# Mutating a nanobody against ribosome-binding factor A

The target was ribosome-binding factor A from a Planctomycetota bacterium.

Target sequence: MGERNNRRPDRKTLQLCKQVQHALTFALPETGSDSLLDAYIDEVQPAPDASRLLVSVRTQGDPLEVMQALHANTSRLRSAVAEAITRRKAPELAFQVL

Starting nanobody, numbered sequentially rather than by an antibody scheme: QVQLVESGGGVVQPGRSLRLSCAASGFAVSDVFMGWYRQAPGKQRELVASISAFGGRTNYADSVKGRFTISRDNSKNTMYLQMNSLKPEDTAVYYCAKATVLLSKPGDFYWGQGTQVTVSS

Here is the predicted structure of the unmutated complex.
């Protein structure tokens, strides 16, 4: 029923995106991965709403290596996000590397 | 089952063009990272071109910028690499790759079996 349309995200959704970006920004260096040390969180945006967010990661290296490093560290990254969000309904996060 | 099948390779003279295809099954090409990699004998596999999930941002190795173009055709579930102005140093086996990374669900990484491109006079 609730199909997404061209509406702008509400303020709570944008705040969630900022919280997630902040949590991931500090969690990436804690992974110990060289590929993630050279990467950074560029943006977190609704895709399409607060139930699923798209995390854009930038690197000067090979995007596939960064994706592999993110995959290997999902447990740590998930914990960091869960700790930063006070609600039980954590959004689903999808990564892209630019 | 995820499959990636490369085609379109061959032997061509320098300065000519080829178009590689990567036919995908088991997932939609529009929703994932996809890339072209190449490996010449005795060398490590290297990135040639990639296209990001969703927004379709493209990246190219410096050695191919201006000559190669990556694209997707969602209706055919196929990724392409248009290779113009081919040089002998472009000789390699070309592989397509797909990747997804999700925080709360398993991601995946897949490679095709490769297609040979040989540029020689």
């Amino acid at each position: 029923m609730g199909e997404r349309n061209n509406r702008r995200p509400d303020r709570k959704t944008l705040q969630l995106c900022k919280q997630v970006q902040h949590a991931l920004t500090f969690a990436l260096p804690e992974t110990g991965s060289d590929s993630l040390l050279d990467a950074y969180i560029d943006e977190v945006q609704p895709a399409p709403d607060a139930s699923r967010l798209l995390v854009s990661v930038r690197t000067q290296g090979d995007p596939l290596e960064v994706m592999q490093a993110l995959h290997a560290n999902t447990s740590r990254l998930r914990s960091a996000v869960a700790e930063a969000i006070t609600r039980r309904k954590a959004p689903e996060l999808a990564f892209q590397v630019l | 089952q995820v499959q990636l099948v490369e085609s379109g390779g061959g032997v061509v003279q320098p300065g000519r063009s080829l178009r590689l295809s990567c036919a995908a099954s088991g997932f939609a090409v529009s929703d994932v990272f996809m890339g072209w990699y190449r490996q010449a004998p005795g060398k490590q596999r290297e990135l040639v071109a990639s296209i990001s999930a969703f927004g379709g941002r493209t990246n190219y190795a410096d050695s191919v910028k201006g000559r190669f173009t990556i694209s997707r055709d969602n209706s055919k579930n196929t990724m392409y690499l248009q290779m113009n102005s081919l040089k002998p140093e472009d000789t390699a086996v070309y592989y397509c790759a797909k990747a997804t990374v999700l925080l709360s669900k398993p991601g995946d990484f897949y490679w095709g079996q490769g297609t040979q491109v040989t540029v020689s006079s």

All structures and binding effects here were computed, not measured, and may be mistaken.

## Step 1: A99M/L103I

In the binder's CDR3, A99 rested against target M67. Binder L103 lay among target T74, L77, R78, L93 and F95, and its backbone hydrogen-bonded to that of L93.

Predicted affinity decreased, and the starting design was retained. The variant could not be placed reliably. Methionine may have crowded a small space, or isoleucine's branching may have fitted poorly.

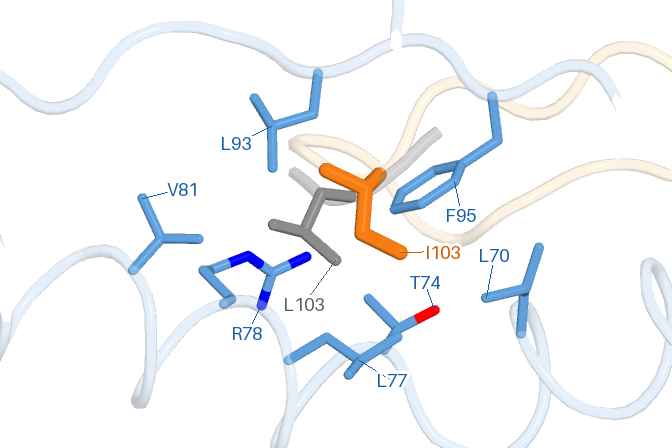
L103I beside target T74, L77, R78, L93 and F95, with the old side chain gray, the new one orange and target residues blue. The close-ups each come from a single predicted structure, whose polar contacts are dashed; the text counts only contacts that most of the models share.

## Step 2: G55S/K105D

Binder G55, in CDR2, had no steady partner, while K105 formed a salt bridge with target E92.

The pair was inferior by the score and was dropped. No dependable structure emerged, though aspartate could have turned attraction to E92 into repulsion.

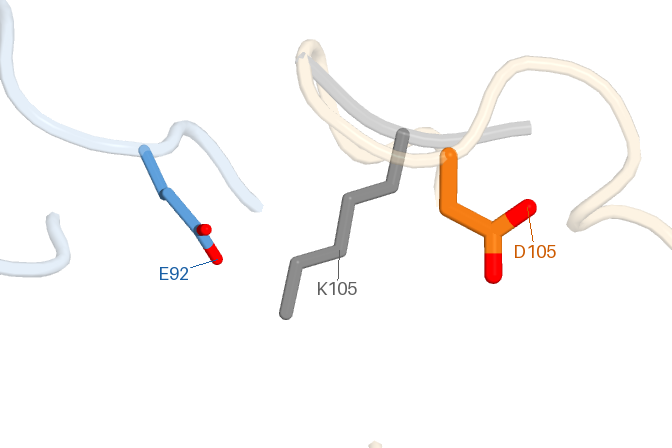
K105D with target E92.

## Step 3: V101I/L103I/K105N

Binder V101 touched target M67, L70, H71 and F95 and shared a backbone hydrogen bond with F95. L103 occupied its site between the target's helix and strand, and K105 paired with target E92.

Predicted affinity fell sharply, leaving the start as the best design so far. With no trustworthy pose, altered packing could not be separated from loss of the charge.

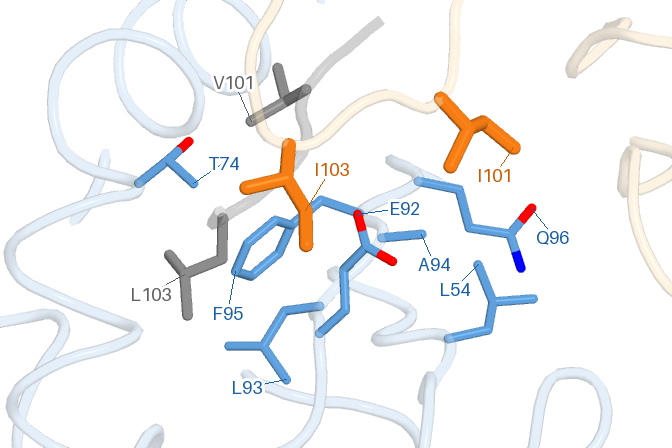
V101I and L103I near target T74 and the strand from E92 to Q96.

## Step 4: K105H/G107P

Binder K105 held the salt bridge to target E92, and G107 only grazed target H71.

This variant was superior by the score, and both mutations were carried forward. P107 lay against target M67, Q68 and H71, while H105 just brushed H71. The binder shifted, bringing its L47 onto target P63, its F54 backbone into a hydrogen bond with target Q96, and its R57 into a salt bridge with target D42. V101 lost target L70, H71 and its bond to F95. Proline may have stiffened the loop and covered more helix, but it was not tested alone.

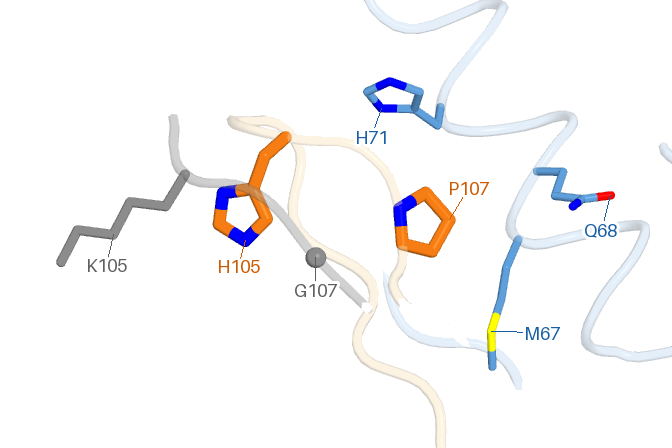
G107P and K105H with target M67, Q68 and H71, the old binder overlaid on the new pose.

## Step 5: V101E/P106L

Binder V101 now sat against target M67, and P106 against target H71.

These mutations were expected to hurt greatly and were discarded. The pose was uncertain. Placing a charge beside methionine was a plausible cost, as was losing proline's restraint on the loop.

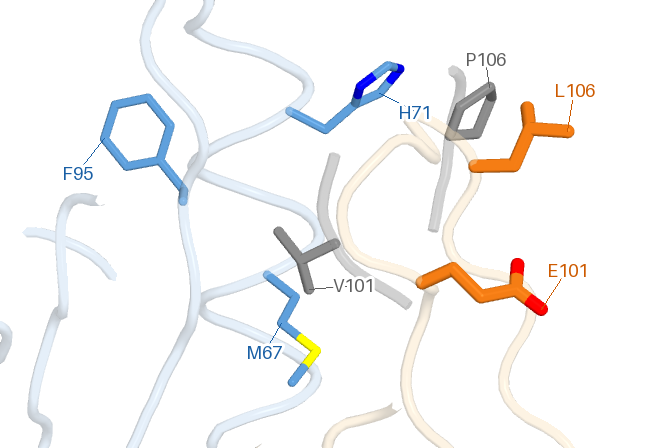
V101E and P106L overlaid on the earlier pose, with target M67, H71 and F95.

## Step 6: F33L/L103Y

In CDR1, binder F33 covered target P63, L64 and M67. L103 at this stage touched target T74 and F95.

The variant was far inferior by the score and was set aside. It gave no reliable pose. Leucine may have covered too little at position 33, or tyrosine may have been too bulky at 103.

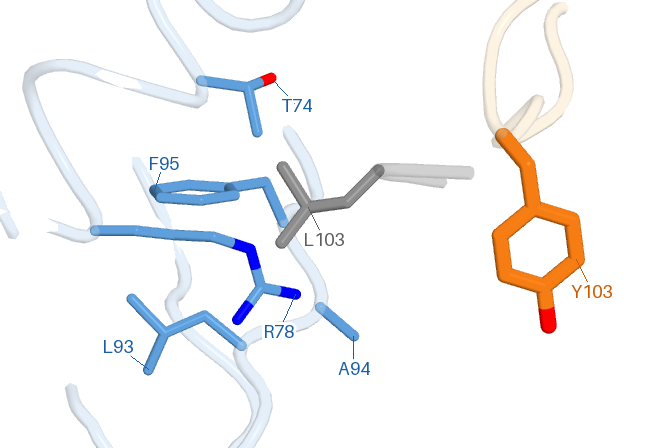
L103Y overlaid on the earlier pose, with target T74, R78, L93, A94 and F95.

## Step 7: F33W/L102D/H105R

Binder F33 still lay on target P63, L64 and M67, whereas L102 and H105 scarcely reached target H71.

Predicted affinity increased, making this the best design so far. W33 kept the old contacts and hydrogen-bonded to the backbone of target V97, something phenylalanine's side chain could not do. D102 formed a salt bridge with target R52. Binder V101 and L103 regained their backbone bonds to target F95 and L93. These gains apparently outweighed a few lost contacts and the like charges of D102 near target E92 and R105 near target R52.

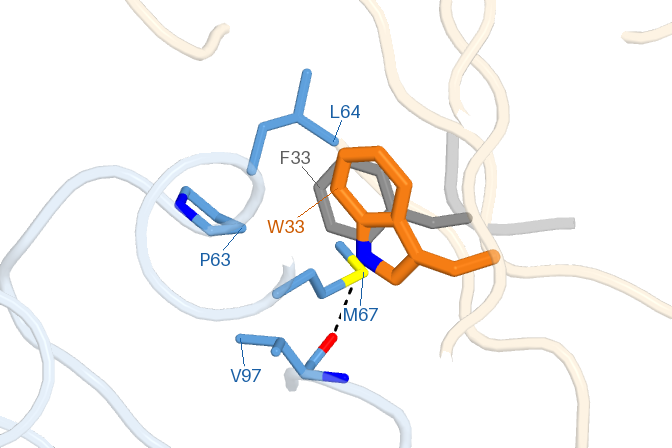
F33W with target P63, L64, M67 and V97.

## Step 8: A99D/R105K

Binder A99 contacted target M67, and R105 stood near the similarly charged target R52.

Predicted affinity decreased steeply, and neither mutation was kept. No pose was credible. Since lysine preserved the charge, the likelier cause was an aspartate stripped of water in a nonpolar spot.

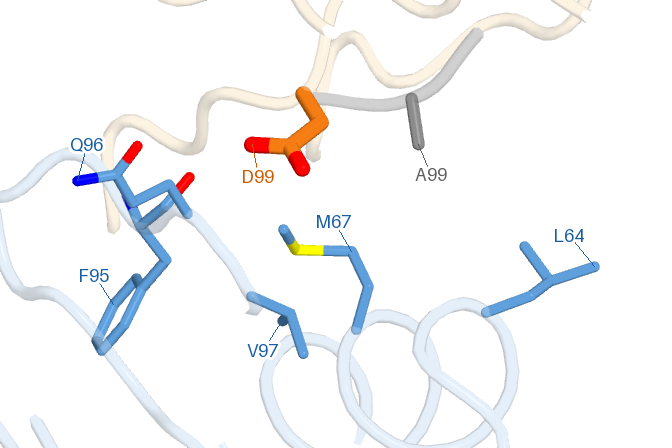
A99D with target L64, M67, F95, Q96 and V97.

## Step 9: R105Q/F109I

Binder R105 remained near target R52, while F109 lay along target L64, M67 and Q68.

The score was essentially unchanged, so the step 7 design stayed. Q105 made a backbone hydrogen bond to target H71, and binder L103 and P106 also gained contacts there. However, I109 missed target M67, and V101 lost target M67 and F95. Gains and losses may have cancelled.

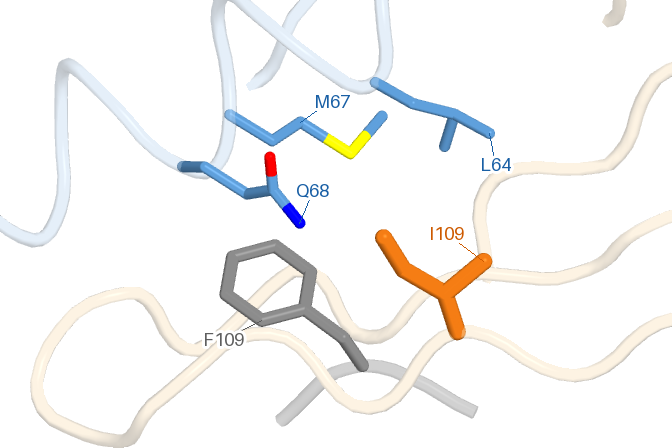
F109I with target L64, M67 and Q68.

## Step 10: A53Y/L103V

The backbone of binder A53 hydrogen-bonded to target Q96. L103 nestled among target T74, L77, R78, L93 and F95, with backbone bonds to R78 and L93.

The pair was expected to hurt and was not adopted. Y53 touched target L54 and Q96. V103 sat by target L70, H71 and F95, away from L77 and L93, and V101 lost target M67 and F95. Valine was perhaps too short for leucine's site, although the tyrosine could also have displaced the binder.

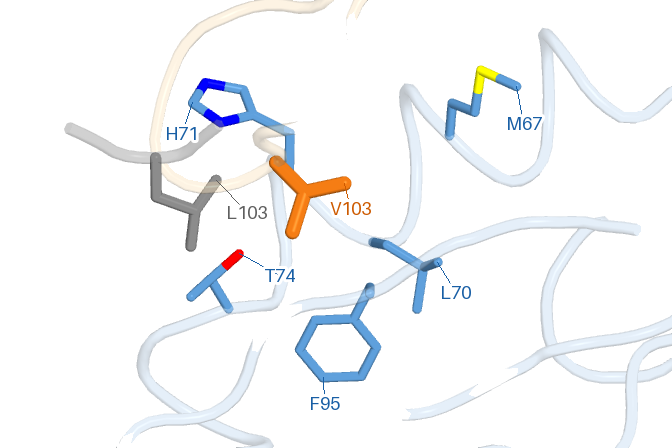
L103V with target M67, L70, H71, T74 and F95, the old binder overlaid on the new pose.

## Step 11: A28T/F54V

Binder A28 made no lasting contact. F54 leaned on target L54 and hydrogen-bonded through its backbone to target Q96.

The variant was superior by the score, and both mutations were retained. T28 still had no partner, while V54 kept the hydrogen bond and lay against Q96 instead of L54. These small differences did not clearly explain the gain.

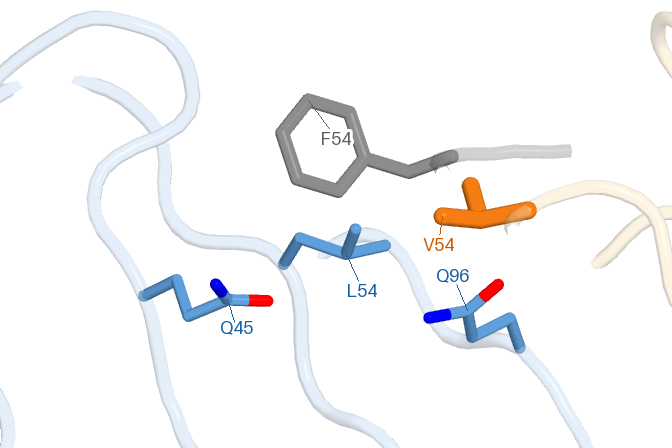
F54V with target Q45, L54 and Q96.

## Step 12: D102L/P107G

Both mutations restored starting residues. Binder D102 had paired with target R52, and P107 had rested on target H71.

A large decrease in predicted affinity ruled out the reversal. L102 only skimmed target R52 and H71, G107 hardly met H71, and L103 lost target R78. This suggested that the salt bridge, the proline or both helped seat CDR3.

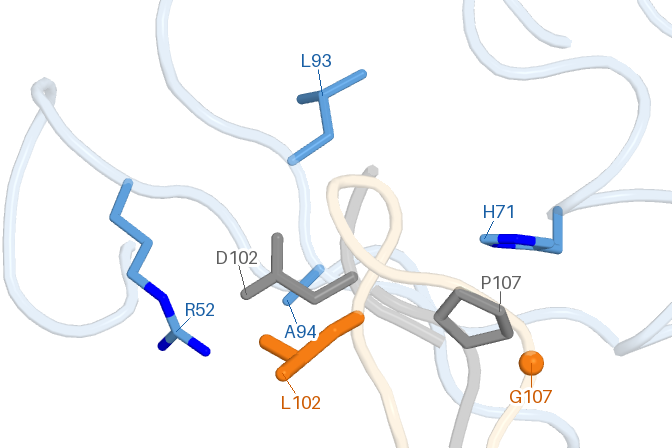
D102L and P107G with target R52, H71, L93 and A94.

## Step 13: A99V/L103D/P106Q

Binder A99 touched target M67, L103 filled its site around target L77, L93 and F95, and P106 lightly met target H71.

The combination was far inferior by the score and was abandoned. It could not be positioned with confidence. Aspartate in a largely hydrophobic site was a natural suspect, though the other mutations may have contributed.

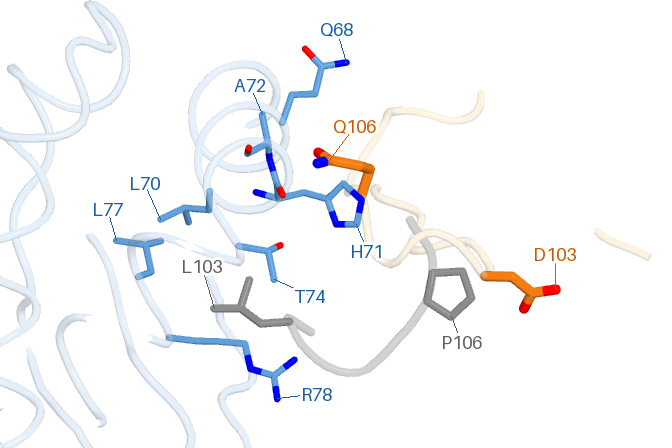
L103D and P106Q overlaid on the earlier pose, with target H71, T74, L77 and R78.

## Step 14: G55V/R57I/T100S

Binder G55 and T100 lacked steady contacts. R57 lay on target L98, close to the positive charge of target R58.

These mutations were expected to help, and all were carried forward. I57 kept the L98 contact without the charge, which plausibly relieved repulsion. V55 had no partner and S100 grazed target M67. Elsewhere, binder F109 gained target H71 and V54 lost its bond to target Q96. No single mutation could be credited.

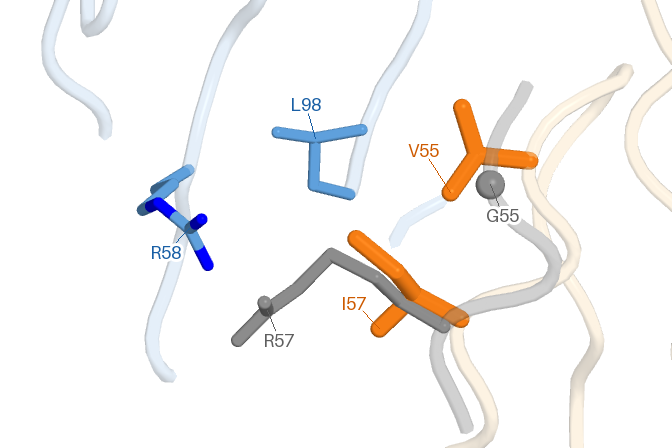
R57I and G55V with target R58 and L98.

## Step 15: W33L/D102S/S104Y

Binder W33 covered target P63, L64 and M67. D102 paired with target R52 near target E92, which binder S104 just reached.

Predicted affinity dropped markedly, and the variant was rejected. Yet it gained contacts: Y104 met target R78, A90, E92 and L93, S102 hydrogen-bonded to the L93 backbone, and R105 paired with E92. Meanwhile L33 missed target L64, V101 stopped packing against target F95, and the R52 salt bridge vanished. The lost interactions apparently mattered more than the added ones.

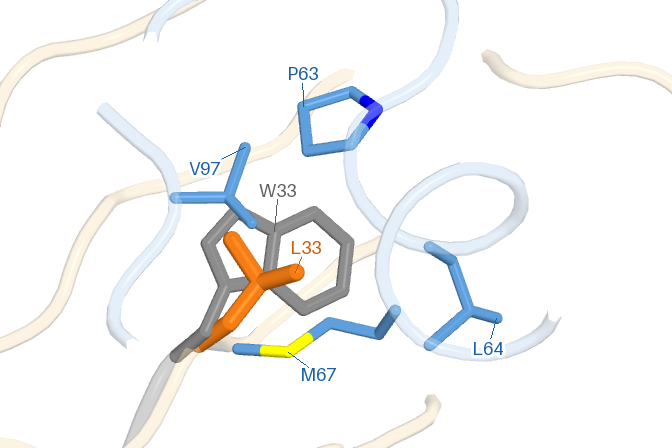
W33L with target P63, L64, M67 and V97.

## Step 16: V54F/V55I

Neither V54 nor V55 of the binder touched the target consistently.

Predicted affinity stayed about level, and the step 14 design was kept. F54 only brushed target Q96, and I55 found no partner. Both positions seemed peripheral here, a caution against crediting valine alone for step 11.

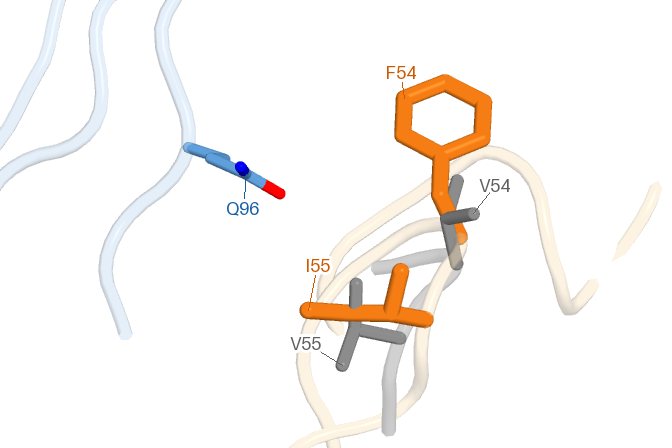
V54F and V55I with target Q96.

## Step 17: A99V/S104Q/R105F

Binder A99 sat on target M67, while S104 and R105 made glancing contact with target E92 and H71, respectively.

The mutations were expected to hurt badly and were not kept. No reliable pose was available. Crowding at position 99 would fit the other losses involving larger residues there, but none of those mutations was made alone.

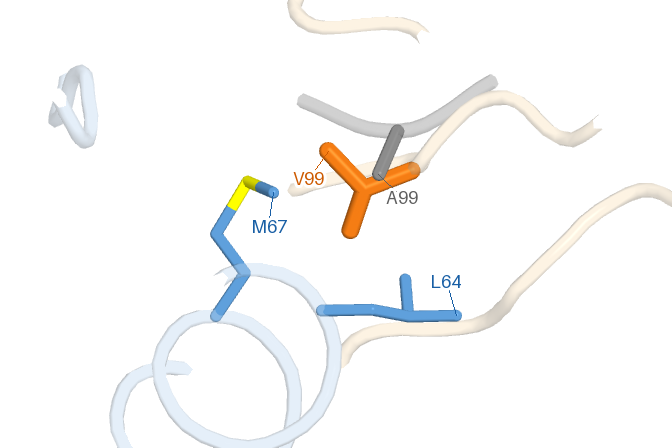
A99V overlaid on the earlier pose, with target L64 and M67.

## The resulting design

The best design overall came from step 14 and was far superior to the start by the score. It carried A28T/F33W/F54V/G55V/R57I/T100S/L102D/K105R/G107P, and its interface was predicted with confidence.

Final sequence: QVQLVESGGGVVQPGRSLRLSCAASGFTVSDVWMGWYRQAPGKQRELVASISAVVGITNYADSVKGRFTISRDNSKNTMYLQMNSLKPEDTAVYYCAKASVDLSRPPDFYWGQGTQVTVSS

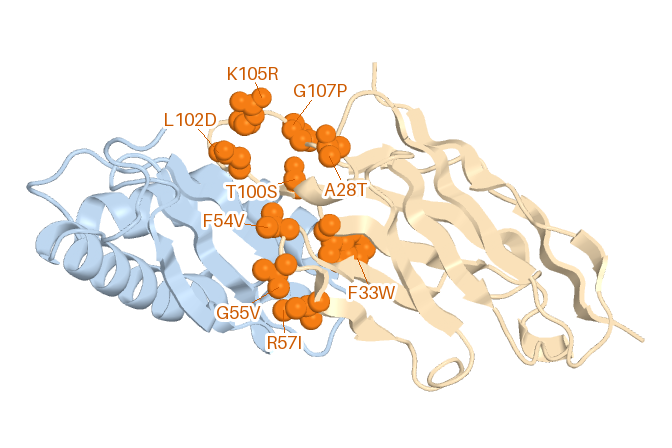
The whole final complex, with the target pale blue, the binder pale orange and side chains that differ from the start as orange spheres.

## What this target wants from a binder

Because mutations always came in groups, preferences at single positions remained inferences. The predictions favored aromatic cover for the target helix around P63, L64, M67 and H71, supplied by binder W33, F109 and framework residues Y37 and W111. Y37 also hydrogen-bonded to target D62. Small A99, nonpolar V101 and rigid P107 completed this face, and isoleucine was tolerated at 109 alongside R105Q.

Along the target strand, the favored design used the backbones of binder V101 and L103 to bond with target F95 and L93, with the leucine side chain tucked between helix and strand. Aspartate at binder 102 complemented target R52, and an uncharged hydrophobic residue at binder 57 suited target L98 beside R58. Binder positions 54, 55 and 105 accepted several kinds of side chain.

The predictions disfavored variants that enlarged binder A99, put acids at 99, 101, 103 or 105, replaced L103, swapped the aromatic ring at 33 for leucine, or removed D102 and P107 together.